# Side-chain swaps in a minibinder against tRNA (guanine-N(1)-)-methyltransferase

The target was a bacterial tRNA (guanine-N(1)-)-methyltransferase.

Target sequence: MRIDILTLFPDTLGDVLSESILGRAQERGYISIEAHQIRDYTANKQNQVDDYPYGGGRGAIMQADPLYRCWEAVCDEAGGAVHTVYLSPCGHTFKQADAIRLSKLDNLILVQRFIDECVDEEISVGDFVLTGGEIAAMAVTDAVCRMVPGVLADPECFEDESHFNGLLEYPQYSRPAVWHGRAVPEILLSGNHEKVRQWRRKQALRRTRARRPDMYAQLDLSSKQDKKLLKEMEAEDREQAGNSENMGAGE

Starting binder sequence: SAEEIEAEMQEVLDGLIILYLKAKDQALTAEEAKPIFERYKKENAKSPEAKEYGQKMIDQLLAIIRNQ

Computed backbone of the complex, before any changes:
């Protein structure tokens, strides 16, 4: 499935659409997402009349419209049937059934402005005014992507190692260095991959011990690394019990 | 300056969108996501314009979560 977003802010969408399941699903080949800069289609060919076929279905003003030109280029790249959605406050309310329906398409185009005769449907993600349409485009893309067959079933899409190791998922932190009122641990910012991996395993062990003692009791912790981590955890627990019950795991 | 405020608003929006995607990955309810979004805004939106904009974006993201 291919999703094309026609926008004035493609760099913003490109960064956020590479995160989380959306980025992983693209890497795994379930979806393709591309944000297109409408400004790239402000062509200077205002006198290009000889290249237009007789009886074209659209007037010269529409053919000069940067959004229409962007849409036409995307249609040519798709090479097949496209479905064009205008993200509008006046559209029908977007629901899970729409995400399922749209996920079965080969080519979905999201636009921020009406294009006469090109728009197949209008969708609203809420009754609120959405500045620039970035939230609406992201929300629809995310919901549709999750409904593409295989995406939610593929563990490689979740950047999650706890299921592979029989552990609960370790805490994840966002791009901001502060989340949930706690600083992101400095070790995650250090760039030392081996220390990061050891820290993540320690937090997974702590979380499993606290929430699933039945799973914890069945773990094979006989390795040198795990024995060292267990000693560190015991020492940290004694120190924290003297000060607070903050276990160092993300909440 | 107007350019600095616009850049601040864009950074707030980008951060909130990333947090929304992570909340969806963890299947958080709107109630669980709300304090996360509001904490981010408090720490990253300094100007009155960015605080107002950030709150509008949070309300929209929470409405989207509730509606799905």
């Amino acid at each position: 499935m291919r999703i094309d977003i026609l926008t004035l802010f493609p760099d913003t969408l490109g960064d956020v659409l590479s995160e989380s399941i959306l980025g992983r699903a693209q890497e795994r080949g379930y979806i393709s997402i591309e944000a297109h800069q409408i400004r790239d289609y402000t062509a200077n060919k205002q006198n290009q009349v000889d290249d237009y076929p007789y009886g074209g279905g659209r007037g010269a003003i529409m053919q000069a419209d940067p959004l229409y030109r962007c849409w036409e280029a995307v249609c040519d790249e798709a090479g097949g049937a496209v479905h064009t959605v205008y993200l509008s406050p006046c559209g029908h309310t977007f629901k899970q059934a729409d995400a399922i329906r749209l996920s079965k398409l080969d080519n979905l185009i999201l636009v921020q402005r009406f294009i006469d005769e090109c728009v197949d449907e209008e969708i609203s993600v809420g009754d609120f005014v959405l500045t620039g349409g970035e939230i609406a485009a992201m929300a629809v893309t995310d919901a549709v992507c999750r409904m593409v067959p295989g995406v939610l079933a593929d563990p490689e899409c979740f950047e999650d190692e706890s299921h592979f190791n029989g552990l609960l998922e370790y805490p994840q932190y966002s791009r901001p260095a502060v989340w949930h009122g706690r600083a992101v641990p400095e070790i995650l910012l250090s760039g030392n991959h081996e220390k990061v991996r050891q820290w993540r395993r320690k937090q997974a062990l702590r979380r499993t011990r606290a929430r699933r003692p039945d799973m914890y009791a069945q773990l094979d912790l006989s390795s040198k690394q795990d024995k060292k981590l267990l000693k560190e955890m015991e020492a940290e627990d004694r120190e924290q019990a003297g000060n607070s019950e903050n276990m160092g795991a993300g909440e | 300056s107007a350019e600095e405020i616009e850049a601040e608003m864009q950074e707030v929006l980008d951060g909130l969108i990333i947090l929304y995607l992570k909340a969806k990955d963890q299947a958080l309810t709107a109630e669980e996501a709300k304090p996360i979004f509001e904490r981010y805004k408090k720490e990253n939106a300094k100007s009155p314009e960015a605080k107002e904009y950030g709150q509008k974006m949070i309300d929209q993201l929470l409405a989207i979560i509730r509606n799905q």

All structures were predicted, and every binding outcome was computed from their interfaces rather than measured.

## Q60I

Q60I left predicted binding about the same. In binder helix 3, Gln60 had rested against target Phe128 and Leu130 and hydrogen-bonded to the Val129 backbone. Isoleucine lost that bond and met target Phe128 and Ile135 in a shifted pose, so new nonpolar contact may have offset the loss. The start remained the working design.

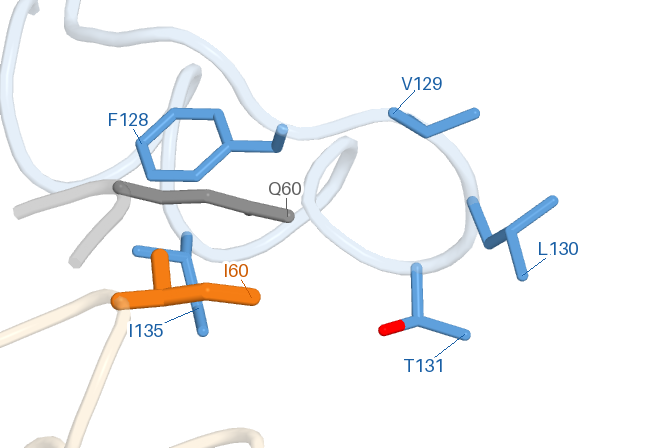
Q60I, with the old side chain in gray, the new in orange, and target residues including Phe128, Val129 and Ile135 in blue. Dashes in these pictures mark polar contacts in a single prediction; some don't hold up in repeat predictions, and the text doesn't count them.

## Y53R

Y53R was predicted to diminish binding. Binder Tyr53, in helix 3, had leaned on target Thr131, whereas the mutant could not be placed with confidence. A flexible, charged chain may be a poor substitute for the ring.

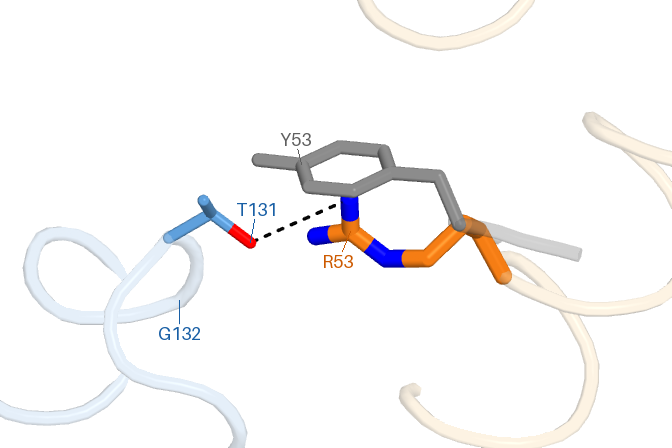
Y53R beside target Thr131 and Gly132.

## K24T/Y40I

Predicted binding diminished with K24T/Y40I. Binder Lys24 in helix 1 had formed a salt bridge with target Asp142, and binder Tyr40 in helix 2 had touched target Pro176. No reliable pose emerged, and neither swap could be blamed alone.

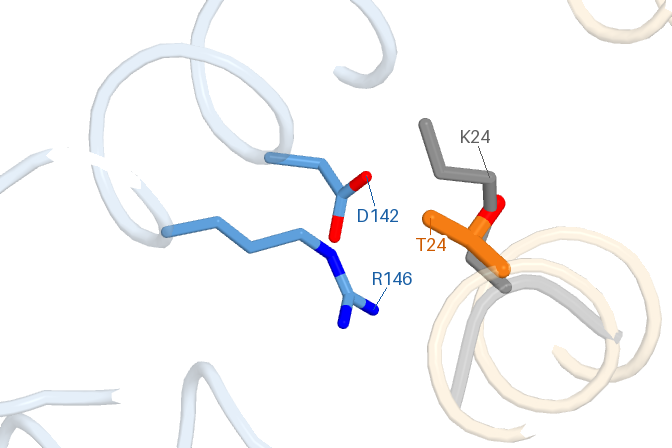
K24T laid onto the earlier pose, near target Asp142 and Arg146.

## K22E/K24M

The K22E/K24M mutant was also expected to diminish binding. It reversed the charge of binder Lys22, which had contacted target Ser174, and removed the charge that paired with target Asp142. Its placement was too uncertain to show which mattered.

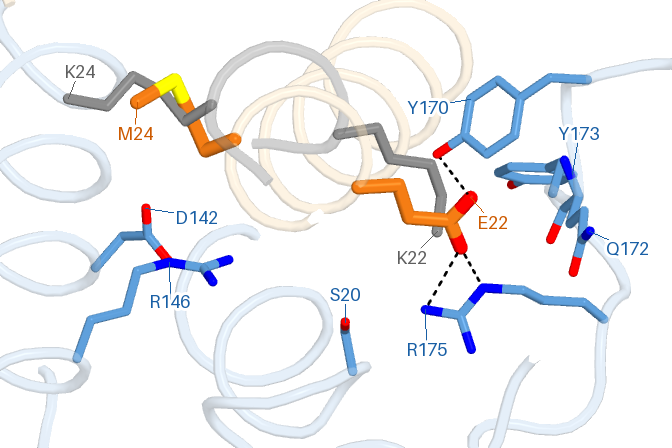
K22E/K24M with target Ser20, Asp142, Arg146 and Gln172.

## K24R/R66K

K24R/R66K made little difference to predicted binding and was not kept. Binder Arg24 preserved the salt bridge to target Asp142 without lysine's close approach to the like-charged target Arg146. Binder position 66, in helix 3, had no steady contact either way.

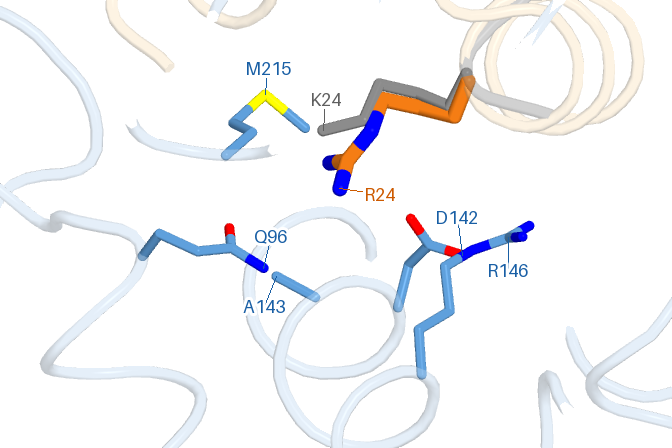
K24R near target Asp142 and Arg146, with the old binder laid onto the new pose.

## Y53I/N67I

Together, Y53I/N67I diminished predicted binding. The model gave no trustworthy arrangement for this helix 3 pair. Binder Asn67 had lacked a lasting contact, so losing the ring against target Thr131 is the likelier cause, consistent with Y53R but not isolated here.

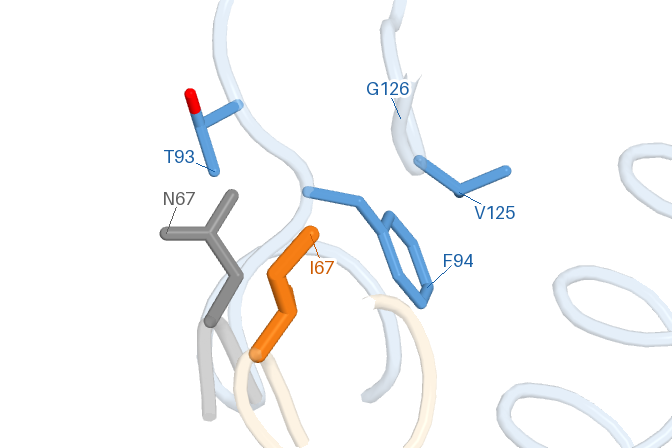
N67I near target Thr93, Phe94 and Val125.

## I17M

I17M was predicted to boost binding greatly, and this mutant became the working design. In binder helix 1, Ile17 had sat against target Val16, Ile135 and Met138. Methionine kept those partners and also reached target Glu134, suggesting that a longer, unbranched chain better fits this largely nonpolar surface between helices. As the pose shifted, binder Ile18, Leu21 and Asp25 gained contact with target Glu19, Val16 and Ile21, respectively.

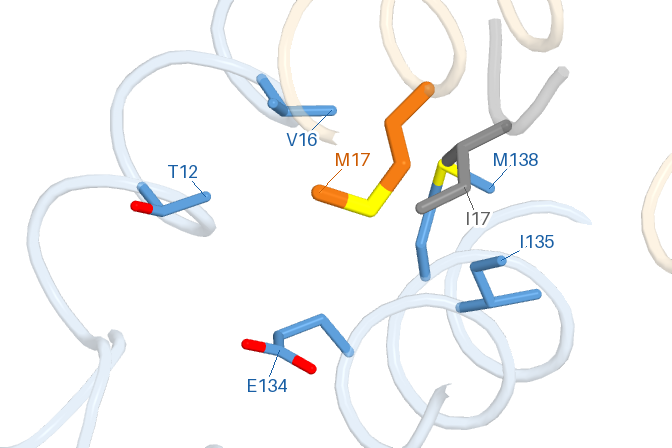
I17M among target Val16, Glu134, Ile135 and Met138.

## L21F/A27D

Predicted binding diminished sharply with L21F/A27D. Binder Leu21 had nestled against target Val16, Met138 and Asp142, while Ala27, in a binder loop, had no regular partner. Phenylalanine may be too bulky there, although a double swap without a dependable pose cannot establish that.

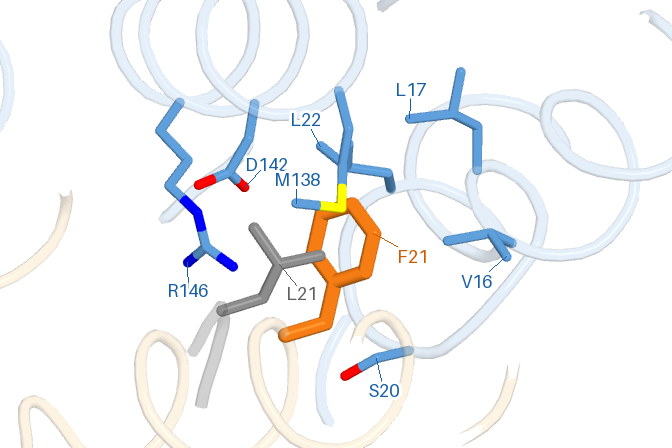
L21F among target Val16, Leu22, Met138 and Asp142.

## M57F/I64M

M57F/I64M was computed to diminish binding greatly. In helix 3, binder Met57 had contacted target Thr131 and Ile135, and binder Ile64 had met target Phe128 and Ala139. The bulkier or longer replacements may have crowded this face, but the mutant's position was unresolved.

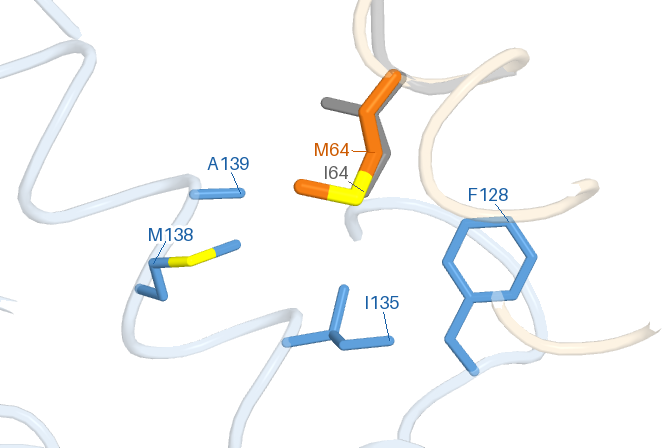
I64M laid onto the earlier pose, near target Phe128, Ile135 and Ala139.

## L21K/Q26E

L21K/Q26E strongly diminished predicted binding. No convincing complex was obtained for these helix 1 swaps. Binder Gln26 had held no stable contact, so a plausible cost was replacing leucine with a charge beside nonpolar target Val16 and Met138.

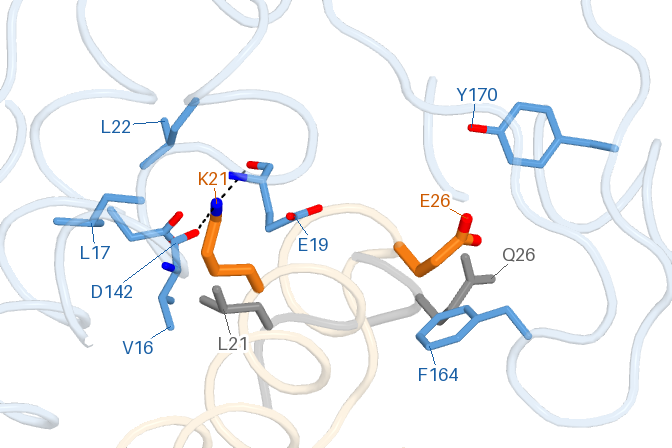
L21K/Q26E with target Val16, Leu22, Asp142 and Phe164.

## Q26T

With Q26T, predicted binding was essentially unchanged, and the swap was dropped. Where glutamine had no steady partner, binder Thr26 only grazed target Glu169 and Tyr170. Binder Gln60 gained a hydrogen bond to the target Phe128 backbone, without evident benefit.

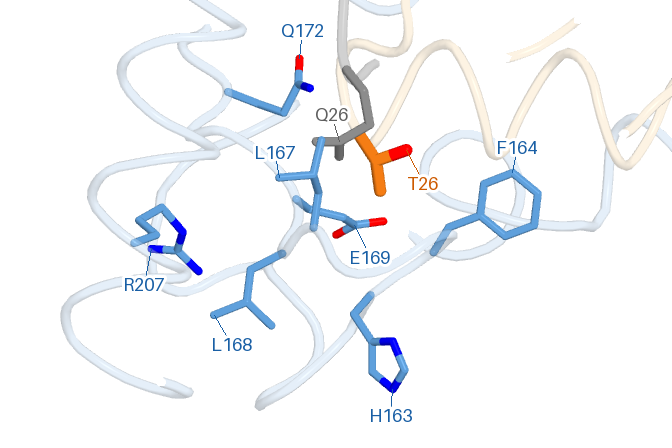
Q26T near target Phe164, Glu169 and Gln172.

## K24W/Q60Y

The K24W/Q60Y pair was predicted to diminish binding severely. Large aromatics replaced binder Lys24, which had paired with target Asp142, and binder Gln60, which had lain against target Phe128. Either ring might have been hard to accommodate, but no credible pose was available to check.

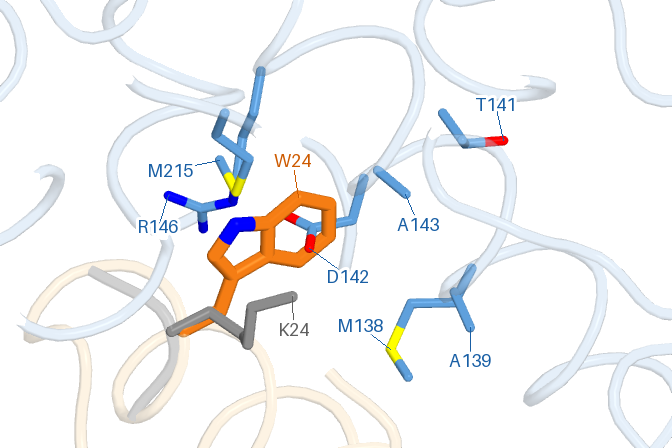
K24W laid onto the earlier pose, near target Met138, Asp142 and Arg146.

## K24Q/K56M

K24Q/K56M boosted predicted binding, and both swaps entered the working design. Binder Gln24 gave up the salt bridge and only brushed target Asp142 and Arg146, while binder Leu21 gained a backbone hydrogen bond to that arginine. A neutral amide may have eased repulsion from target Arg146. Binder position 56, in helix 3, made no steady contact before or after, but its contribution was not separated.

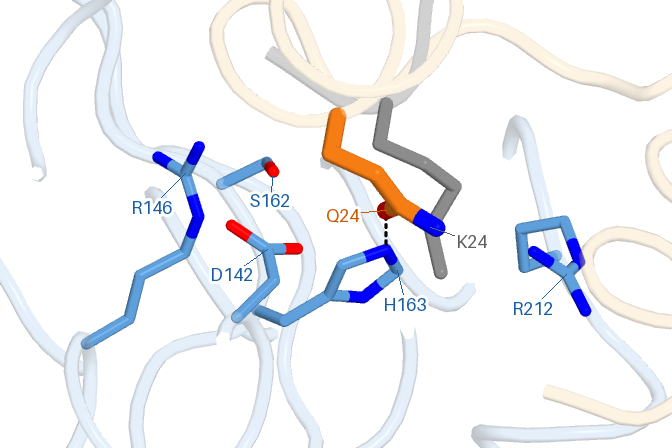
K24Q near target Asp142, Arg146 and His163.

## Q24R/Q60E

Binding was expected to diminish with Q24R/Q60E. Binder Arg24 restored the bridge to target Asp142 but brought positive charge back near target Arg146. Binder Glu60 stayed against target Phe128, now placing a charge by a nonpolar ring. Either could have been costly.

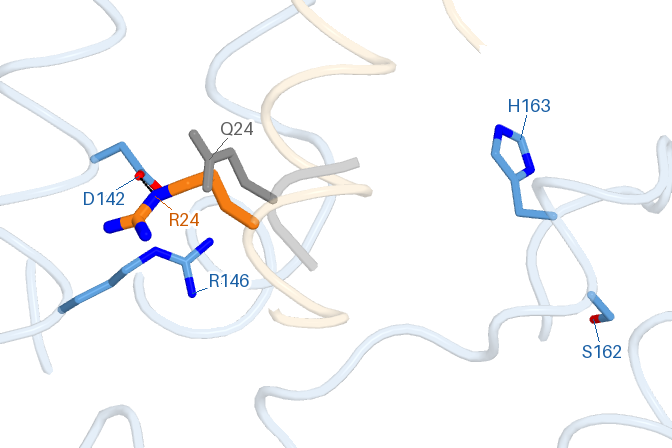
Q24R beside target Asp142 and Arg146.

## L28V/R66H

L28V/R66H was modelled to diminish binding. Neither binder position, 28 in a loop or 66 in helix 3, engaged the target consistently before or after. The pose moved, but the contacts did not explain the result.

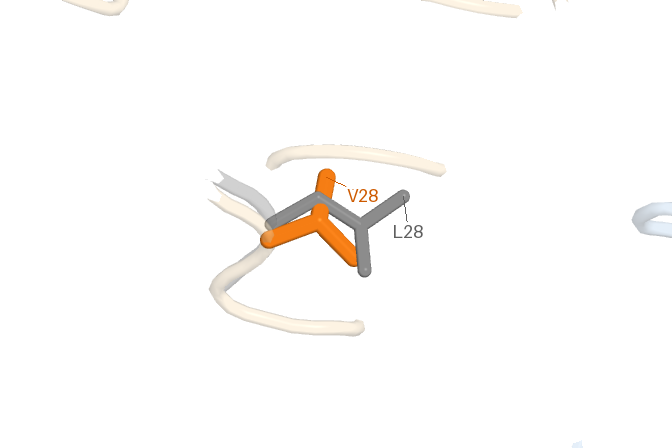
L28V, with the old binder laid onto the new pose and no target residue close enough to draw.

## A27R/E32I

Predicted binding was much diminished by A27R/E32I. These binder positions, in the loop and helix 2, lacked steady target contacts in both designs. The pose shifted, and an indirect effect on the binder's shape is only a possibility.

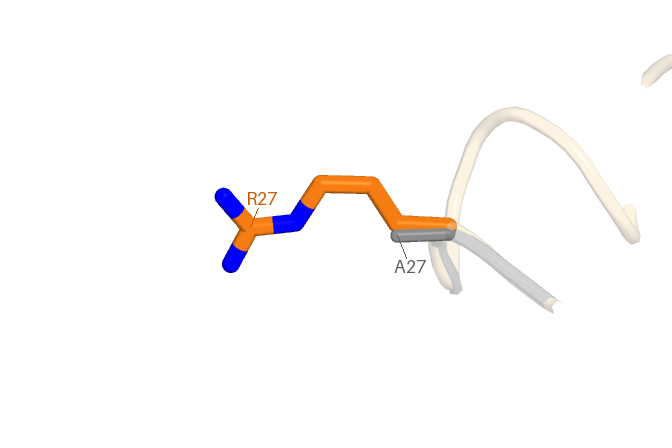
A27R, with the old binder laid onto the new pose and no target residue within drawing range.

## D14K/M57V

D14K/M57V was predicted to boost binding, and both swaps were kept. In helix 1, binder Asp14 had only skimmed target Thr12 and Val16, whereas lysine lay against target Asp15 and formed a salt bridge with it. Binder Val57 retained methionine's contact with target Ile135, though binder Leu61 lost its own. The new charge pair is a plausible source of the gain, but neither swap was tested alone.

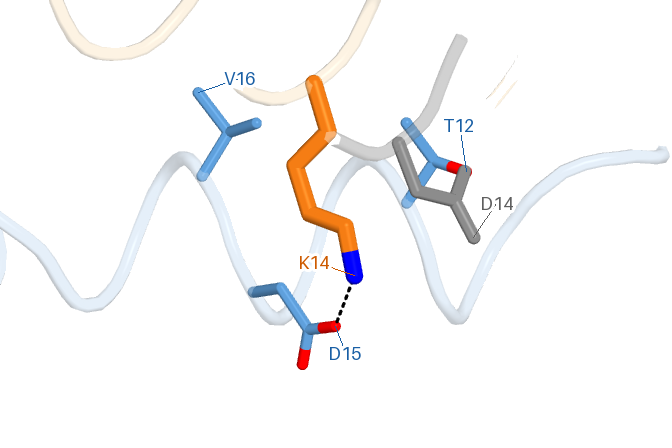
D14K with target Thr12, Asp15 and Val16.

## D14K/I17M/K24Q/K56M/M57V

The best design overall carried D14K/I17M/K24Q/K56M/M57V. Its interface was modelled confidently, and its predicted binding was far stronger than that of the start.

Final binder sequence: SAEEIEAEMQEVLKGLMILYLKAQDQALTAEEAKPIFERYKKENAKSPEAKEYGQMVIDQLLAIIRNQ

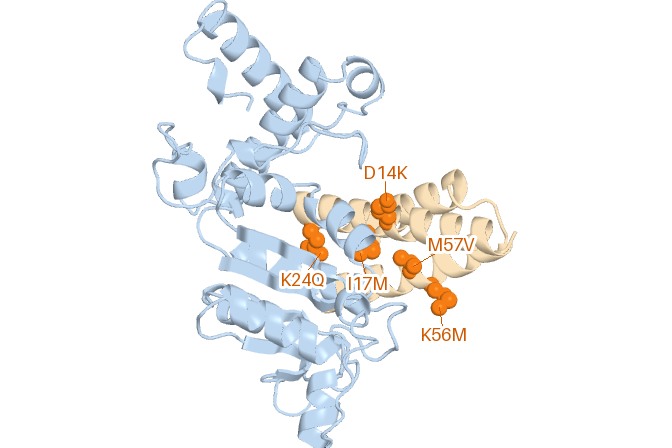
The whole final complex, with the target pale blue, the binder pale orange and side chains that differ from the start as orange spheres.

The predictions favored an interface carried by binder helices 1 and 3. In helix 1, Leu13, Met17, Ile18, Tyr20 and Leu21 covered a nonpolar patch around target Val16, Ile135 and Met138, with flexible methionine at 17 the best-supported choice. In helix 3, binder Val57, Gln60, Ala63 and Ile64 offered modest, uncharged side chains to target Val125, Phe128, Leu130, Ile135 and Ala139. Around this core, the favored design had a positive residue at binder 14 for target Asp15, an acid at binder 25 for target Arg146, and neutral glutamine at binder 24.

The predictions disfavored replacing binder Tyr53. They also disfavored mutants with a ring or positive charge at binder 21, or aromatics at 24, 57 or 60, although that evidence came from paired swaps. Mutants altering binder loop positions 27 and 28 fared poorly too, so a lack of target contact did not make a position safe to change.